Mutations in a minibinder modelled against an actinomycete adenylate kinase

The binder covered a surface of actinomycete adenylate kinase where a helix and its preceding loop lay beside beta strands, offering nonpolar side chains bordered by charged ones. All structures were computed, and every statement about binding came from a prediction rather than a measurement.

Target sequence: MRVVLLGPPGAGKGTQAVKLADKLGVPHLSTGELFRRNIENGTELGLEAKRYLDAGDLVPSDLTNKLVDDRLSKPDVAEGFILDGYPRSLDQAKALHDMLERRGVKLDAVLELRVPDEVLLERLKGAVATTTTTR

Starting binder, 92 residues: MSSSSYTDRAYRELLSPEQAARLDAVIDRMTEEYANSPVVRIMVGRVLLQIMVRLVKERGLTKDEVLEIYEGMSVDELHALARRFEAEEAAQ

This is the structural model for those sequences.
Amino acid sequence: MRVVLLGPPGAGKGTQAVKLADKLGVPHLSTGELFRRNIENGTELGLEAKRYLDAGDLVPSDLTNKLVDDRLSKPDVAEGFILDGYPRSLDQAKALHDMLERRGVKLDAVLELRVPDEVLLERLKGAVATTTTTR
Amino acid sequence: MSSSSYTDRAYRELLSPEQAARLDAVIDRMTEEYANSPVVRIMVGRVLLQIMVRLVKERGLTKDEVLEIYEGMSVDELHALARRFEAEEAAQ
Repeated sequence: MRVVLLGPPGAGKGTQAVKLADKLGVPHLSTGELFRRNIENGTELGLEAKRYLDAGDLVPSDLTNKLVDDRLSKPDVAEGFILDGYPRSLDQAKALHDMLERRGVKLDAVLELRVPDEVLLERLKGAVATTTTTR
Repeated sequence: MSSSSYTDRAYRELLSPEQAARLDAVIDRMTEEYANSPVVRIMVGRVLLQIMVRLVKERGLTKDEVLEIYEGMSVDELHALARRFEAEEAAQ
């Protein structure tokens, strides 16, 4: 089971991702944790990412793509995963598609995490909302 | 699982069925090279909807007026618009 989670930054996203990963019996992959662990372990990609983070710069998409690509090559994700925090742009979405196509696998779902009903109602009353709920 | 299911609920809550069909046609044009990619299709739809929200709130356009703008743009112009939006969001 291979799932991508999309959603606004906010409370509850990581909690919902962990619950879903536990129910599906697959690893939860967070780009924040990928950066942190690679930096802590002193990997080449982690040290490169650290240079950007220490300078207060955004990590380039090419580097983020390499970190995700490397993570998806590991045996523990061969049967599936929940991917959280990536992709964040159209270019990253295309890169993810190409990574999966090269591996001969497909995503089973792309889900937007649910927001509380009162938040959804406020977005509908005050502006066009982009939040999608799934049940 | 079809590509239509990935955008279905968001469009129903924000757009009429006719408006959603018009947006889907724009998405189809932008994603032709990635037609079998649900993640690319959903991300395109999200960016176009987010741009629509900005235009409605900041420039006083209606949803129909924004859809007319998208329908008058080439695929290259649509991608350029999306890239500008993403760059502006990243700078915030």

Each round was compared with the parent sequence, the best design up to that point. Mutated residues belong to the binder, and the partners they touched belong to the target.

The first round tested V39Y in the binder's third helix, where valine rested against target P87 and L107. Predicted affinity fell sharply. Tyrosine reached A93, L96, H97, L107 and V110 and hydrogen-bonded to the H97 backbone, but it left P87 and the binder moved. The ring was probably too bulky for the valine's site.

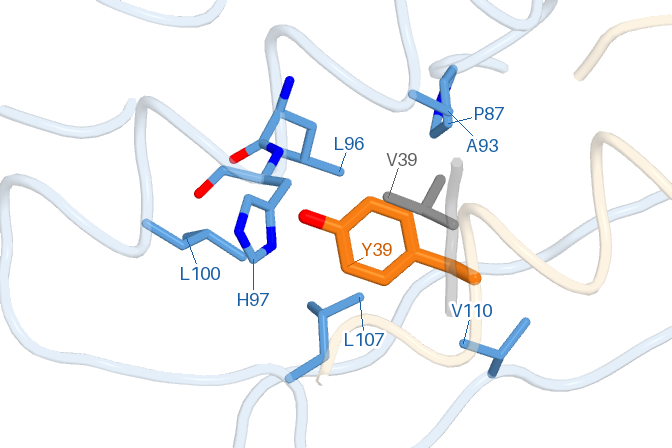
V39Y near target P87, H97 and L107, with the old side chain gray, the new one orange and the target blue. In every panel, a dashed line is a polar contact in that particular model; the text follows the consensus of the predictions, so the two can differ.

In round two, V47W replaced a valine that touched target L90, and the predicted effect was negative. Tryptophan met S89 and L90, while binder M43 lost A93 and V44 lost L90, suggesting that the large ring displaced its neighbors.

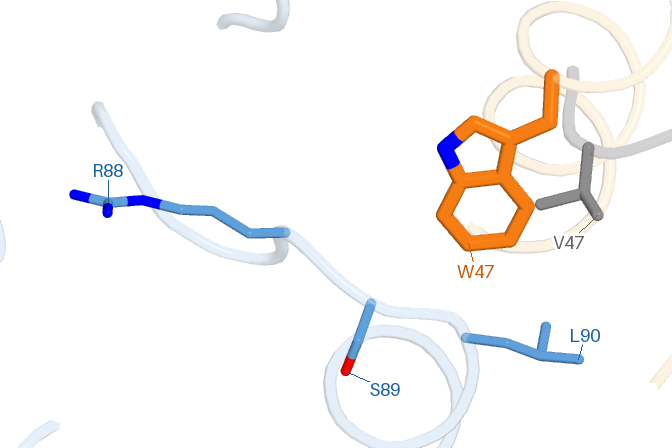
V47W beside target R88, S89 and L90.

Round three combined L14F+Y34L+P38F+M43Q. L14 had no steady partner, Y34 touched target K94 and H97, P38 grazed V110, and M43 lay among L6, P87, R88, S89 and A93. The variant came out far behind in the prediction. L34 kept its partners and F38 met V110, but Q43 retained only S89 and A93, and binder R46 lost its salt bridge to E112. A polar amide plausibly suited the methionine's site poorly, though no mutation was isolated.

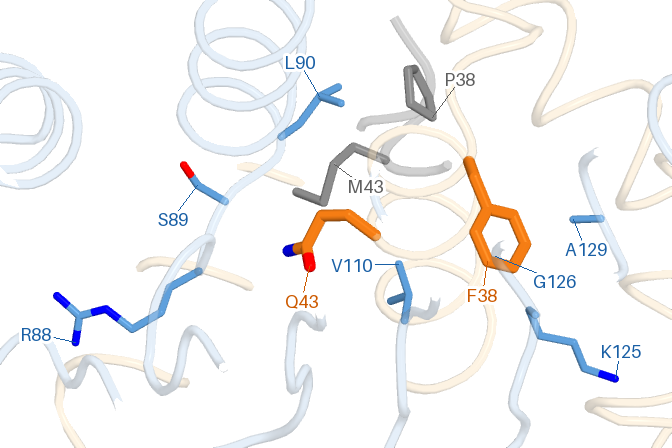
M43Q and P38F with target R88, S89, L90 and V110.

E86S, in round four, shortened a glutamate that touched target S89 and L90 and hydrogen-bonded to the L90 backbone. Predicted affinity decreased. Serine only brushed S89, presumably being too short to make that bond.

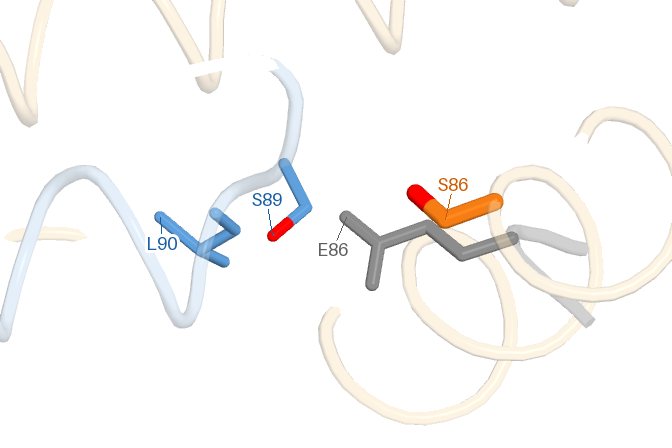
E86S next to target S89 and L90.

Round five introduced S37N at a loop serine hydrogen-bonded to target H97. Predicted affinity was essentially unchanged. Asparagine preserved the bond, so either small polar residue appeared to serve.

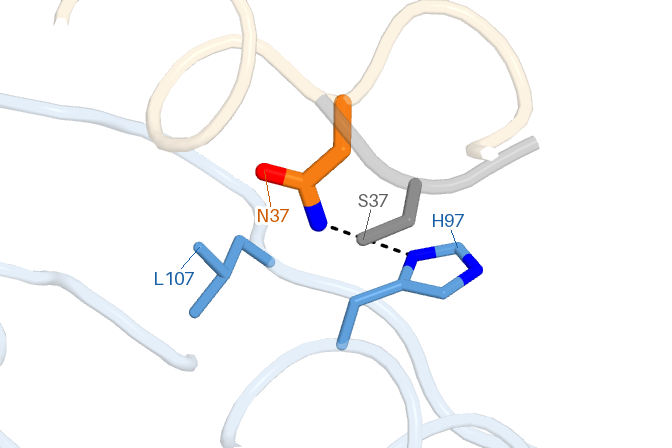
S37N with target H97 and L107.

Round six made L14V in the first helix, where leucine had no lasting target contact. The predicted effect was positive, and this became the parent sequence. The binder shifted, but valine also lacked a steady partner, so the contacts did not explain the gain.

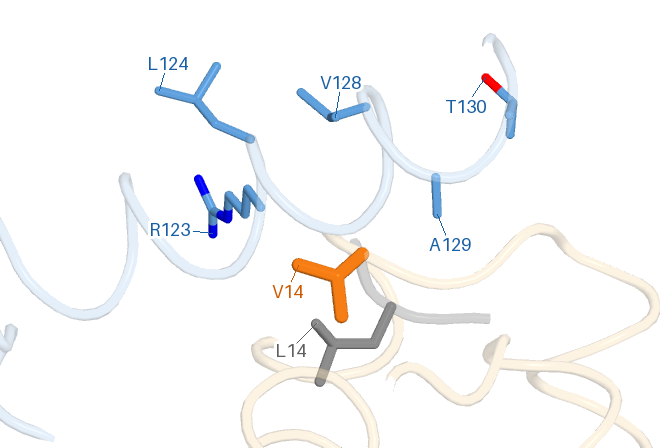
L14V with target R123, L124 and V128.

In round seven, I42T replaced an isoleucine lying against target V110. Predicted affinity increased, and the mutation was carried forward. Threonine touched L6, V110 and E112, while binder Y6 formed backbone hydrogen bonds with D108 and V110, and binder D8 with V110. The smaller, more polar residue may have let the binder's N-terminal segment settle along the target strand.

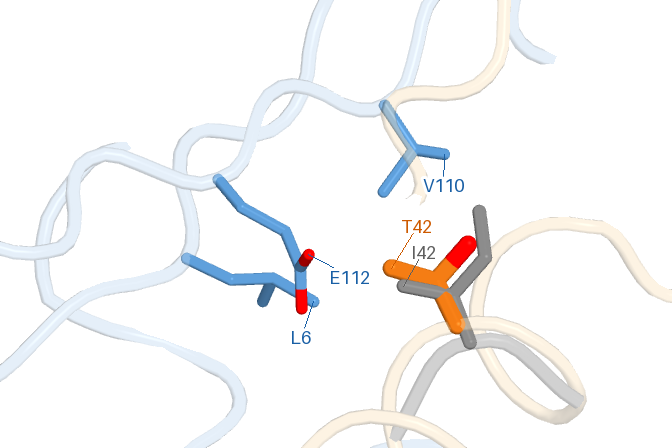
I42T among target L6, V110 and E112.

Round eight tested S5K+D8I+Y34N+R46L. S5 grazed target L107 and D108, and D8 bonded to the V110 and E112 backbone. Y34 now also hydrogen-bonded to D98, and R46 lay against L6 and G7. Predicted affinity was far lower. I8 touched L111 and R123, the other new residues made only glancing contacts, and the strand pairing disappeared. Losses at several sites probably added up.

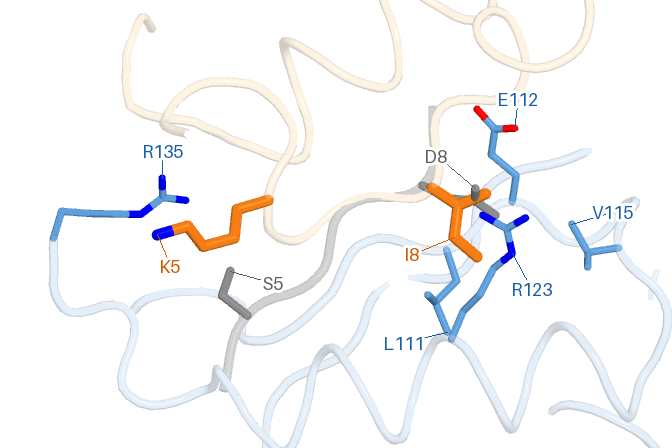
D8I and S5K near target L111, E112, R123 and R135, with the old binder laid onto the new pose.

Round nine tried R46Y alone, at the arginine touching target L6 and G7. The variant came out level in the prediction. Tyrosine lay against G7 and E112, suggesting that this position did not require a positive charge.

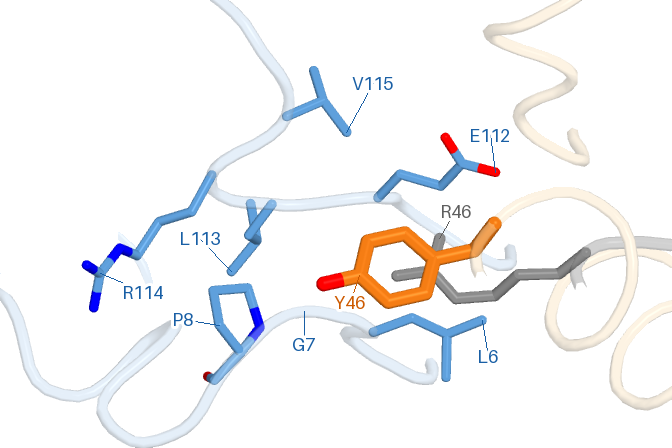
R46Y near target L6, G7 and E112.

E13Q, in round ten, neutralized a glutamate that formed a salt bridge with target R114. Predicted affinity hardly moved. Glutamine found no steady partner, so the bridge seemed to contribute little.

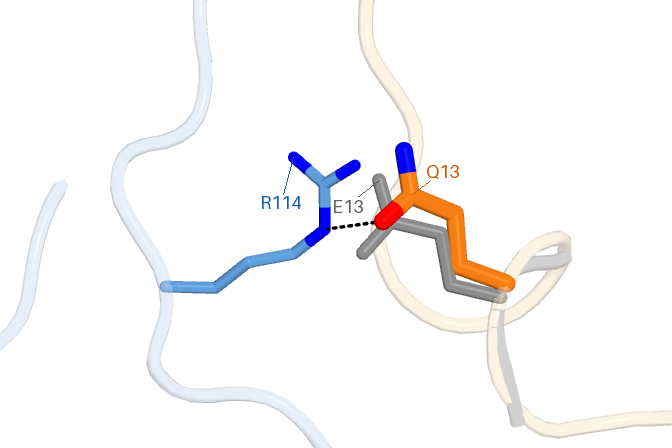
E13Q and target R114, with the old binder laid onto the new pose.

Round eleven combined R9A+E13L+V39A+R46Q. R9 skimmed target E112, E13 paired with R114, V39 touched P87 and L107, and R46 touched L6 and G7. The design was expected to be a much weaker binder. Q46 hydrogen-bonded to E112, but the other replacements made only faint contacts, and binder Y6 left the strand. Alanine may have underfilled the site at 39, although its effect was not separated.

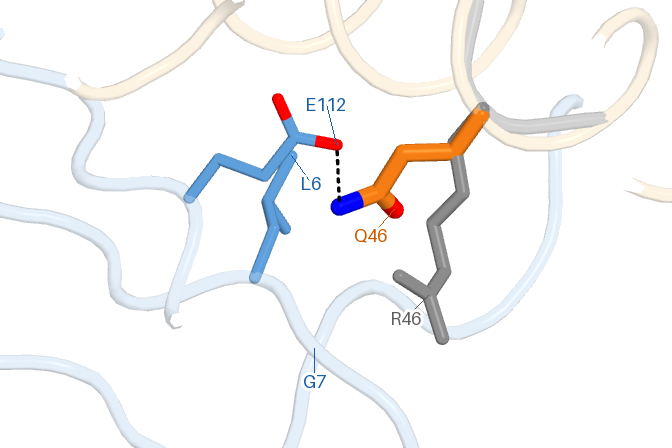
R46Q with target L6, G7 and E112, with the old binder laid onto the new pose.

Round twelve made S5A+V39A+T42I+H79F. S5 lay loosely by target L107 and D108, V39 against P87 and L107, T42 against L6, V110 and E112, and H79 loosely by L90 and K94. The predicted effect was strongly negative. F79 made firmer contact with L90 and K94, but A39 touched little, I42 lost E112, and the strand pairing vanished. This was consistent with threonine supporting that pairing, though the other mutations could have contributed.

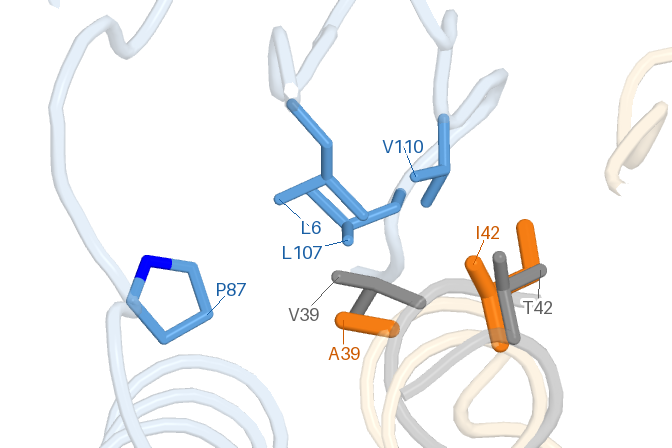
V39A and T42I near target L6, P87, L107 and V110, with the old binder laid onto the new pose.

In round thirteen, Y34G removed the side chain that lay along target K94, H97 and D98 and hydrogen-bonded to D98. Predicted affinity dropped steeply. Glycine held no steady contact and the binder shifted, likely because the loop lost its anchor and became more flexible.

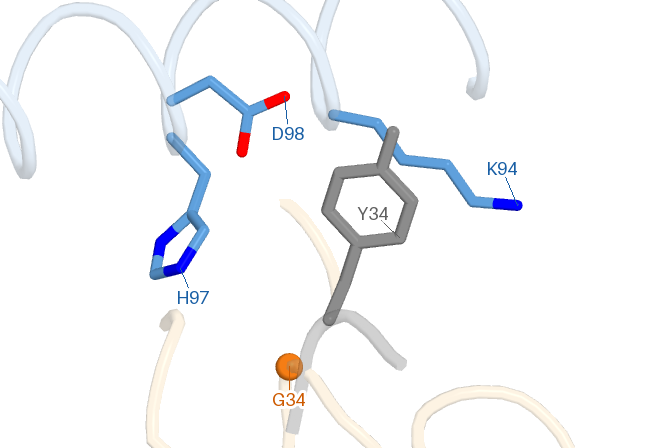
Y34G opposite target K94, H97 and D98.

Round fourteen tested Y6R+D8W+E13A+E89A. Binder Y6 and D8 paired with the target strand and touched L111, E13 bridged to R114, and E89 had no steady partner. The variant came out behind in the prediction. Of the new residues, only W8 even brushed the target, at E112. Loss of the pairing was a likelier cause than loss of the bridge, given round ten.

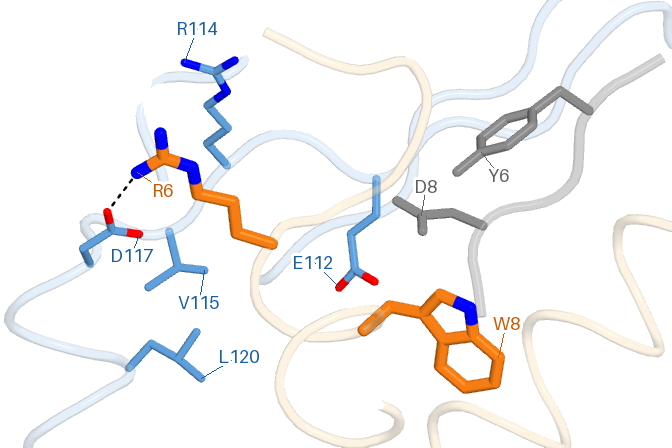
Y6R and D8W near target E112, R114 and V115, with the old binder laid onto the new pose.

Round fifteen introduced E13Y+N36D+V40Q+M43L. E13 paired with target R114, N36 grazed H97, V40 touched A93 and K94, and M43 spanned L6, P87 through L90, and A93. Predicted affinity decreased greatly. Y13 and D36 made only slight contact, Q40 lost A93, and L43 kept just L6 and P87. Poorer nonpolar packing against the target helix was a plausible cause, but was not tested separately.

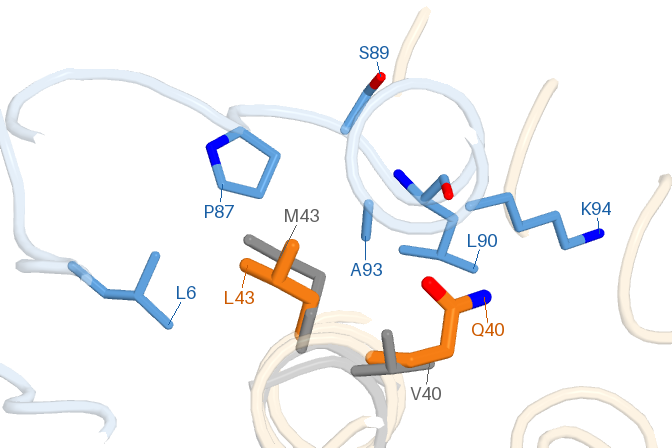
M43L and V40Q near target L6, P87, A93 and K94, with the old binder laid onto the new pose.

Round sixteen combined P38K+R46Y+V56R+K57R. P38 skimmed target V110, R46 touched L6 and G7, and V56 and K57 had no steady partners. The design came out ahead in the prediction and became the parent sequence. K38 lay against A109 and V110, and Y46 against G7 and E112, while R56 and R57 formed salt bridges with E122 and E118, respectively. The binder's N-terminal segment traded its earlier backbone bonds for new ones at R114. Since R46Y alone had been neutral, the gain probably involved the other mutations, perhaps through arginines complementing the acidic target helix.

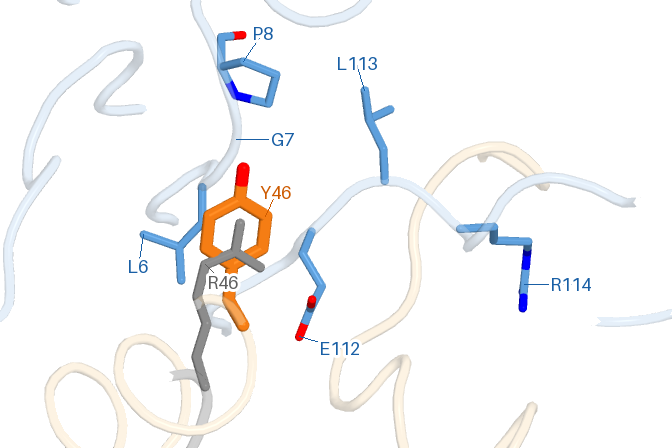
R46Y beside target G7, P8 and E112.

In round seventeen, K38R replaced the lysine resting on target A109 and V110. Predicted affinity stayed about the same. Arginine kept both partners and added hydrogen bonds to the L107 and D108 backbone, which brought no evident benefit, and the parent sequence was retained.

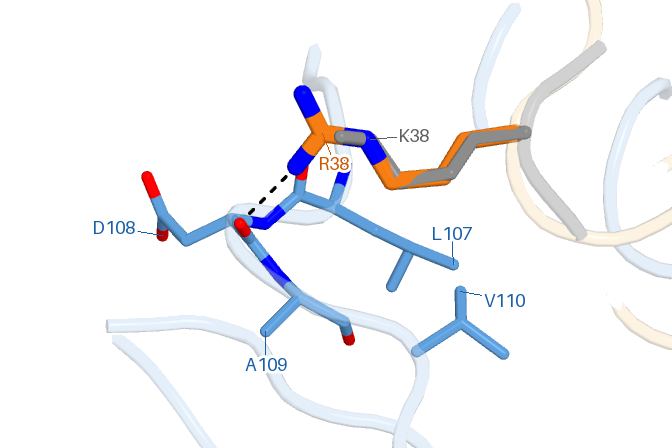
K38R with target L107, D108, A109 and V110.

The best design was that of round sixteen, carrying L14V+P38K+I42T+R46Y+V56R+K57R. Its interface was modelled with confidence, and it was expected to be a much stronger binder than the starting design.

Final binder: MSSSSYTDRAYREVLSPEQAARLDAVIDRMTEEYANSKVVRTMVGYVLLQIMVRLRRERGLTKDEVLEIYEGMSVDELHALARRFEAEEAAQ

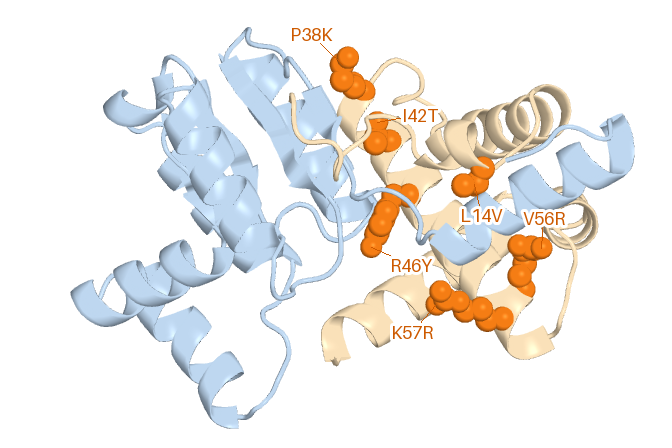
The whole final complex, with the target pale blue, the binder pale orange and side chains that differ from the start as orange spheres.

For this target, the predictions favored a binder helix presenting modest nonpolar side chains: valine at 39 against target P87 and L107, valine at 47 against L90 and, on evidence from combined mutations only, valine at 40 and methionine at 43 against A93 and its surroundings. Around this core they favored tyrosine at 34 along target K94, H97 and D98, a small hydrogen-bonding residue at 37, and glutamate at 86 reaching the L90 backbone. Threonine was preferred to isoleucine at 42, and valine to leucine at 14.

Higher predicted affinity also accompanied backbone pairing of the binder's N-terminal segment with the target between D108 and R114, and arginines at 56 and 57 facing E122 and E118. Binder positions 13, 38 and 46 tolerated some substitution. The predictions argued against large aromatic rings at 39 or 47, against stripping the side chains at 34 or 86, and against treating added contacts as an improvement in themselves.